The target is the DUF35 domain-containing protein from Halioxenophilus aromaticivorans.

Target sequence: MSLLESIWLKNLEQGTMQLPRCQQCQGWNWYPLPACKHCQSLDLEWQVVKPEGRVYSWTRVHRNFSGHTMPCIPYIVGIIEITDAPDVRIPCYFMNREDSEPTINSLVQLLPCRVDGRLFWGFQV

Starting minibinder sequence: GSLPTIRVPIEVKDKDGNVIAEFDFYFDAELPPREVLKQEALAIARQLFRIFLGSDEYLEMLEDAIIEAFDQ

In silico complex, binder last:
Amino acid sequence: MSLLESIWLKNLEQGTMQLPRCQQCQGWNWYPLPACKHCQSLDLEWQVVKPEGRVYSWTRVHRNFSGHTMPCIPYIVGIIEITDAPDVRIPCYFMNREDSEPTINSLVQLLPCRVDGRLFWGFQV
Amino acid sequence: GSLPTIRVPIEVKDKDGNVIAEFDFYFDAELPPREVLKQEALAIARQLFRIFLGSDEYLEMLEDAIIEAFDQ
């Protein structure tokens, strides 16, 4: 796990969403990698954004690859377009009841959730 | 409204033909043509990799399955 991934996870643990912002092109970045995905500058700063967005798409996972199983199968991951950083889409855990599904384009609030010892940004309807 | 969704089922198989991963991707039905939908599915696979897949090998296998599903 990289130092940048550790920063992302530490912020998640504290319930604060921060995203790298390129200081050359002002583009928002996800995933935390050393270079801006837009212009390849190394001048990235972590900035706080509101943990909220719209459901861009979603995936139902019936079976994940070995070693990356969740305790509840199937589970749903929403791809959330972040309101303050609309060029960023983040996979978030859907804290669903068994028969509910995300609604595409709905606005959701993101909060930390722990599933089988792992932390995720999560959302619910 | 714009509530209809497109469901794209993806199965990943090992060399022996056993299903080792299985996903249903759901998109807005107003997304553009098949090639664009393929690129959106690949982008989602890469996002899933960062949080939910855990290895480059699994990402490559999922990407190959997506490409195969869209190419025939």

All structures and binding outcomes here are computed predictions, not laboratory measurements.

## Candidate 1

Binder L48 touches target V77, and binder L53 meets target F65 and H68. How would you rate L48F/L53F?

Harmful to predicted binding, so the starting design remains the running best. Both rings keep those partners, but binder F52 loses its backbone hydrogen bond to target N64, perhaps displaced by the added bulk.

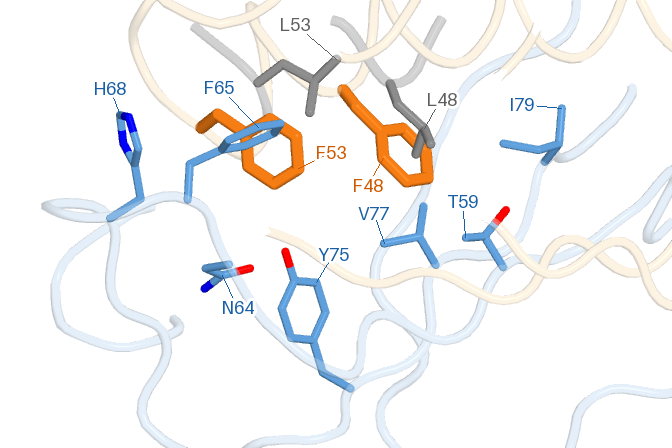
L48F/L53F near target T59, F65, H68 and V77, with old side chains gray, new ones orange and target residues blue. In every panel, a dashed line is a polar contact in that particular model; the text goes by what most predictions agree on, which may be fewer bonds.

## Candidate 2

Binder R50 rests against target Y31. How does R50N/L53K, which also replaces the leucine beside target F65, compare with the running best?

Its predicted affinity falls far short. N50 keeps its partner, while K53 leaves F65 for a salt bridge with target E5, possibly a poor trade for hydrophobic contact.

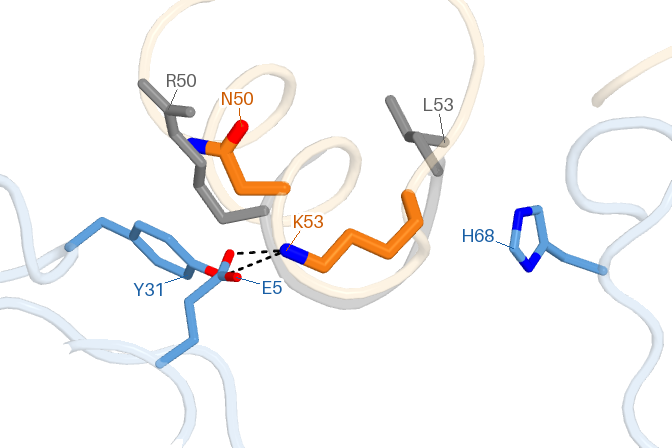
R50N/L53K near target E5, Y31 and H68, with the old binder overlaid on the new pose.

## Candidate 3

Binder Y26 pairs with target W58, and binder Y58 touches target F65 and H68. Could Y26W/Y58V weaken the interaction?

Yes, a large loss is predicted. W26 preserves the pairing, but V58 misses H68, and binder E22 loses its backbone bond to target R63. Either substitution could be responsible.

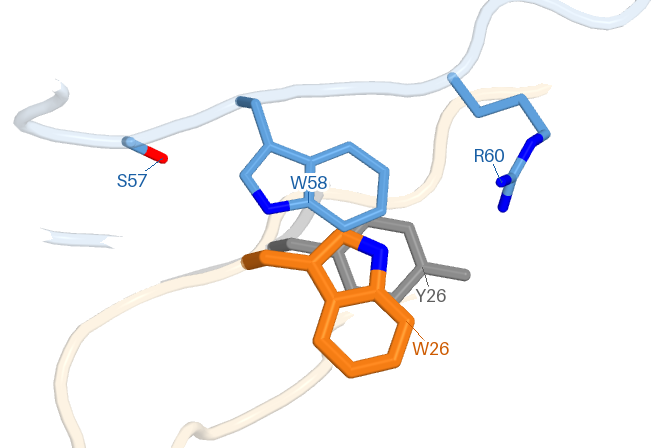
Y26W beside target S57, W58 and R60.

## Candidate 4

Binder E22 and D24 pair with the target strand around H62, I51 touches target W30, P91 and F120, and L53 meets target F65. Does E22A/D24E/I51L/L53D improve recognition?

No, predicted recognition worsens sharply. E24 gains a salt bridge to target R60, but L51 loses F120 and D53 hardly engages F65. The hydrophobic losses may outweigh the new charge pair.

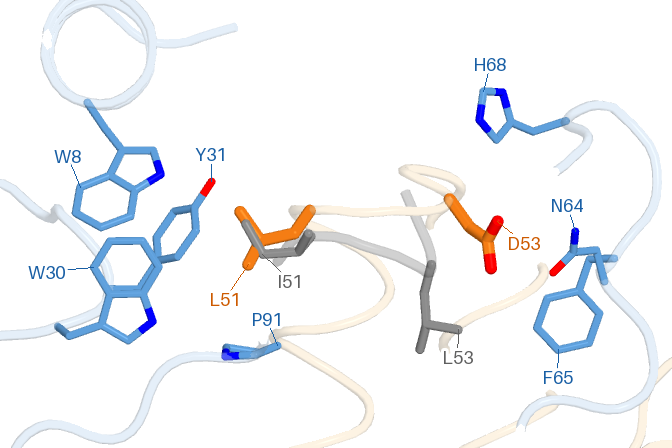
I51L/L53D near target W30, F65, H68 and P91.

## Candidate 5

Binder F23 lies against target T59, V61 and F65, while D24, F27 and R50 meet target H62, S57 and Y31, respectively. How would you judge F23K/D24N/F27H/R50W?

Very harmful to predicted binding. The binder cannot be placed reliably, so its new contacts are unknown. A charged lysine may suit F23's largely nonpolar site poorly.

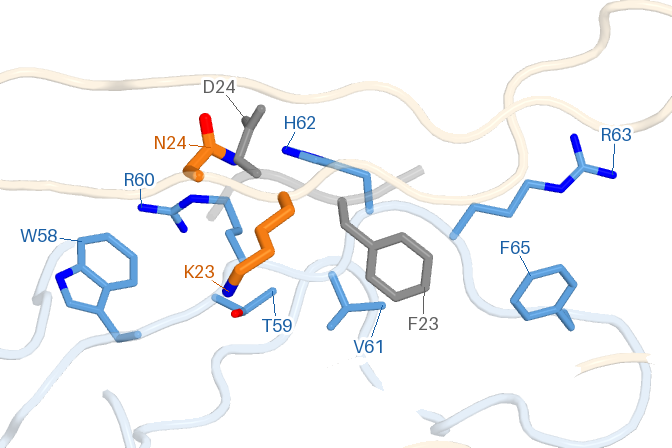
F23K/D24N overlaid on the earlier pose, near target T59, V61, H62 and F65.

## Candidate 6

Binder L3 is peripheral, V19 bonds to target R63, A21 touches target N64 and F65, and I51 sits against target W30, P91 and F120. Where does L3M/V19I/A21Y/I51M stand against the running best?

Far below it in modelled affinity. I19 loses the backbone bond, Y21 loses N64, and M51 retains only P91. A bulky tyrosine might shift the binder, though no substitution is isolated.

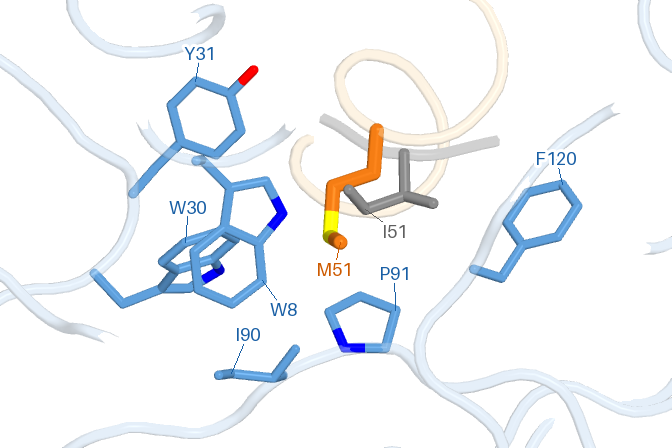
I51M near target W30, P91 and F120.

## Candidate 7

Binder F23, D24 and F25 line the target strand from T59 to H62, and L53 adjoins target F65. Could F23L/D24Y/F25H/L53S weaken binding?

Yes, severely, according to the prediction. No dependable bound arrangement emerges. Replacing two phenylalanines and a leucine plausibly removes too much hydrophobic surface.

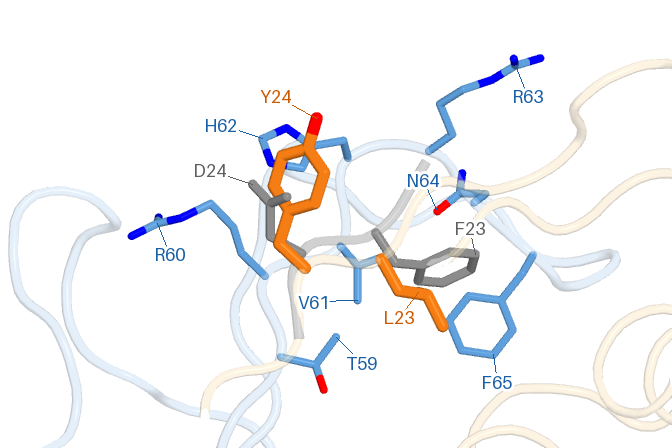
F23L/D24Y near target T59, R60, V61, H62 and F65.

## Candidate 8

Binder F23, Y26 and L48 contact target V61, W58 and V77, respectively, while L62 grazes target F65. Does F23N/Y26F/L48I/L62D confer better recognition?

No, it is predicted to be much worse, and the binder's placement is again uncertain. Polar groups at positions 23 and 62 may be poor neighbors for the F65 ring.

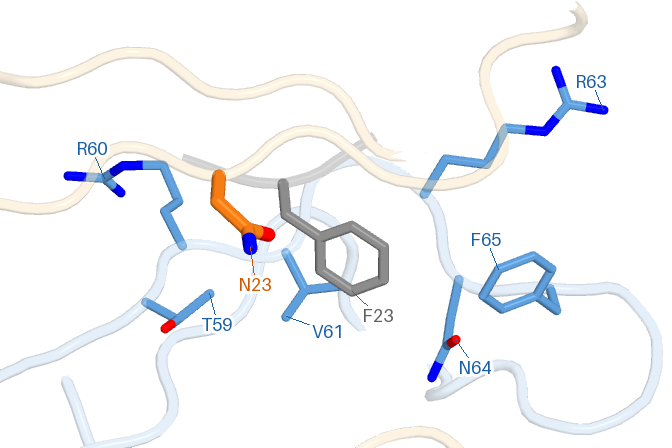
F23N overlaid on the earlier pose, near target T59, V61 and F65.

## Candidate 9

Binder F27 touches target S57, and I51 covers target W30, P91 and F120. How would you rate F27L/I51M?

Beneficial to predicted binding, and both substitutions enter the running best. Unlike in candidate 6, M51 keeps all of isoleucine's partners, while L27 only skims target I104. Flexible methionine may fit well, but the contacts do not clearly explain the gain.

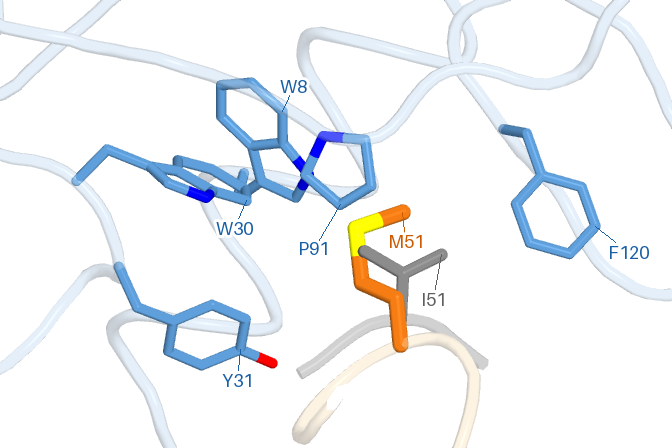
I51M near target W30, Y31, P91 and F120.

## Candidate 10

Binder Q47 now touches target I79 and R89, and L53 still meets target F65 and H68. How does Q47L/L53G compare with the running best?

It trails far behind in predicted affinity. The binder shifts, L47 moves to target W30 and P91, and F65 loses contact with binder positions 12, 20 and 53. Glycine may leave the loop unanchored.

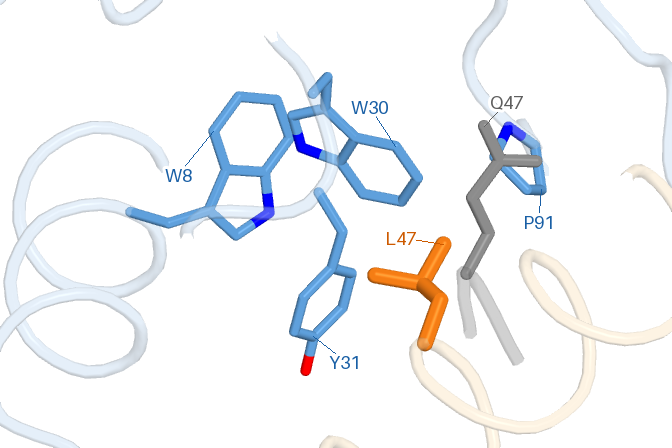
Q47L near target W30 and P91, with the old binder overlaid on the new pose.

## Candidate 11

Binder L62 only brushes target F65. Could Q47L/L62F, again replacing the glutamine beside target I79 and R89, weaken the interaction?

Yes, it is expected to weaken greatly. F62 reaches F65 and L47 meets target W30 and P91, but binder M51 loses target F120 and binder F52 loses target M70. The new packing may disturb these neighbors.

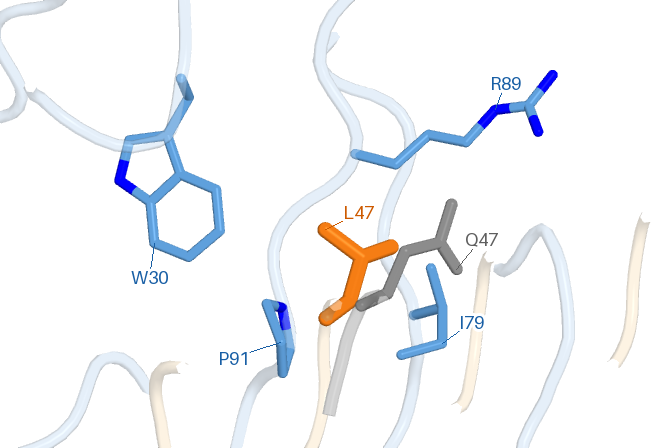
Q47L among target W30, I79, R89 and P91.

## Candidate 12

Binder P4 has no lasting partner, I44 touches target S57, Q47 meets target I79 and R89, and Y58 meets target F65. Does P4R/I44A/Q47L/Y58D improve recognition?

Yes, predicted recognition improves, and all four substitutions carry forward. L47 adds target W30 while keeping I79 and R89, D58 retains F65, and R4 stays free. Small A44 makes little contact and may leave room for the leucine, but none can be credited alone.

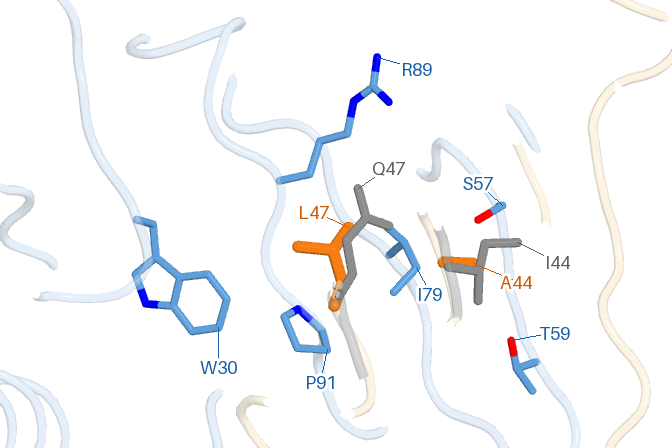
I44A/Q47L near target W30, S57, I79 and R89.

## Candidate 13

Binder G1 and T5 make little or no contact, F25 covers target T59, and L47 spans target W30, I79 and R89. What is your verdict on G1N/T5L/F25S/L47V?

Strongly harmful to modelled binding. L5 reaches target I104, V47 exchanges R89 for target I90 and P91, and S25 hydrogen-bonds to T59. That bond may not compensate for the missing ring.

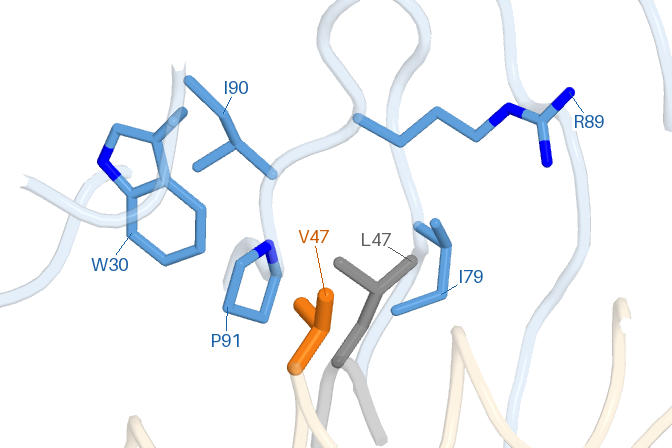
L47V among target W30, I79, R89, I90 and P91.

## Candidate 14

Binder D28 touches target I104, G54's backbone bonds to target H68, and D58 and L62 border target F65. How does D28K/G54I/D58N/L62F fare against the running best?

Its computed affinity is far lower. K28 adds target Y56 and F62 engages F65, but I54 loses the backbone bond, and binder N58 and M61 leave F65. Branched isoleucine may distort a turn that glycine allows.

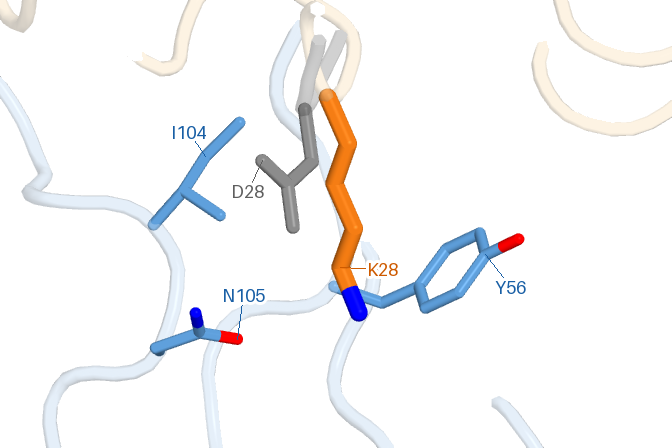
D28K near target Y56, I104 and N105.

## Candidate 15

Binder F25 and L53 rest on target T59 and F65, respectively. Could F25H/L53G loosen the complex?

Yes, predicted binding drops steeply. H25 hydrogen-bonds to target S57, W58 and T59, but binder G53, F23 and M61 all lack contact with F65. Polar bonds again seem a poor replacement for hydrophobic packing.

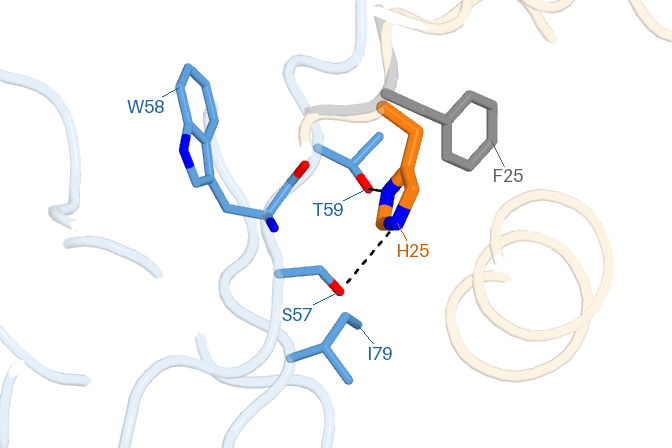
F25H near target S57, W58, T59 and I79.

## Candidate 16

Binder E22 pairs with target H62 and R63, E40 bonds to target Y56, L48 touches target T59 and V77, and G54 bonds to target H68. Does E22T/E40M/L48V/G54M recognize the target better?

No, modelled recognition is much poorer. Those hydrogen bonds disappear and V48 keeps only V77, so several losses probably add up.

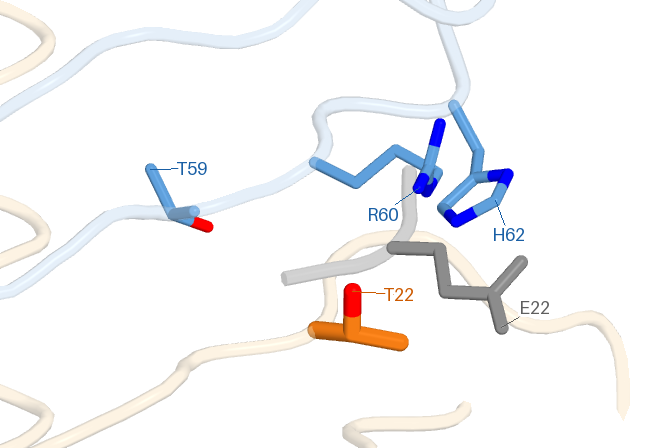
E22T near target T59, R60 and H62, with the old binder overlaid on the new pose.

## Candidate 17

Binder A21 touches target N64 and F65, and F23 covers target T59, V61 and F65. How would you rate A21D/F23Y?

Harmful to predicted binding. D21 makes only glancing contact, while binder Y23 and V12 lose F65. Added charge or a hydroxyl may be unwelcome beside that ring.

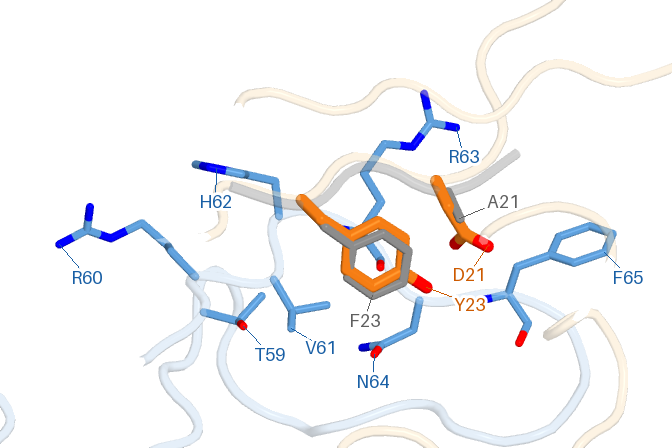
A21D/F23Y near target T59, V61, N64 and F65.

## What the predictions favor

The best design overall is candidate 12, which carries P4R/F27L/I44A/Q47L/I51M/Y58D. It is predicted to bind better than the start, with a confidently modelled interface.

Final sequence: GSLRTIRVPIEVKDKDGNVIAEFDFYLDAELPPREVLKQEALAAARLLFRMFLGSDEDLEMLEDAIIEAFDQ

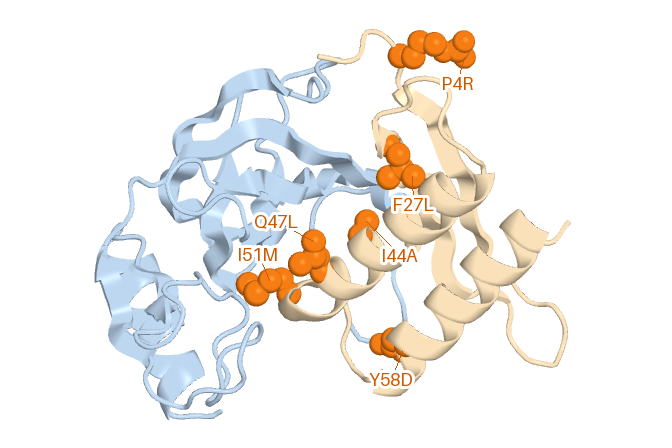
The final complex, with the target pale blue, the binder pale orange and side chains that differ from the start as orange spheres.

The predictions favor a binder strand whose backbone, at E22, D24 and Y26, pairs with the target strand from W58 to R63, with phenylalanines at binder positions 23 and 25. They also favor a mostly nonpolar enclosure for target F65, built from binder V12, I20, A21, F23, L53 and M61, although aspartate is tolerated at position 58.

Along the binder helix, hydrophobic L47, L48, M51 and F52 cover target W30, V77, I79, P91 and F120. Leucine 47 is part of a predicted gain only alongside P4R/I44A/Y58D. Binder E40 and the G54 backbone add hydrogen bonds to target Y56 and H68.

Every candidate combines substitutions, so lessons about single positions remain inferences. With that caution, the predictions argue against polar replacements for binder F23 or F25, against replacing L53 or enlarging G54, and against giving up hydrophobic contact to gain a hydrogen bond or salt bridge.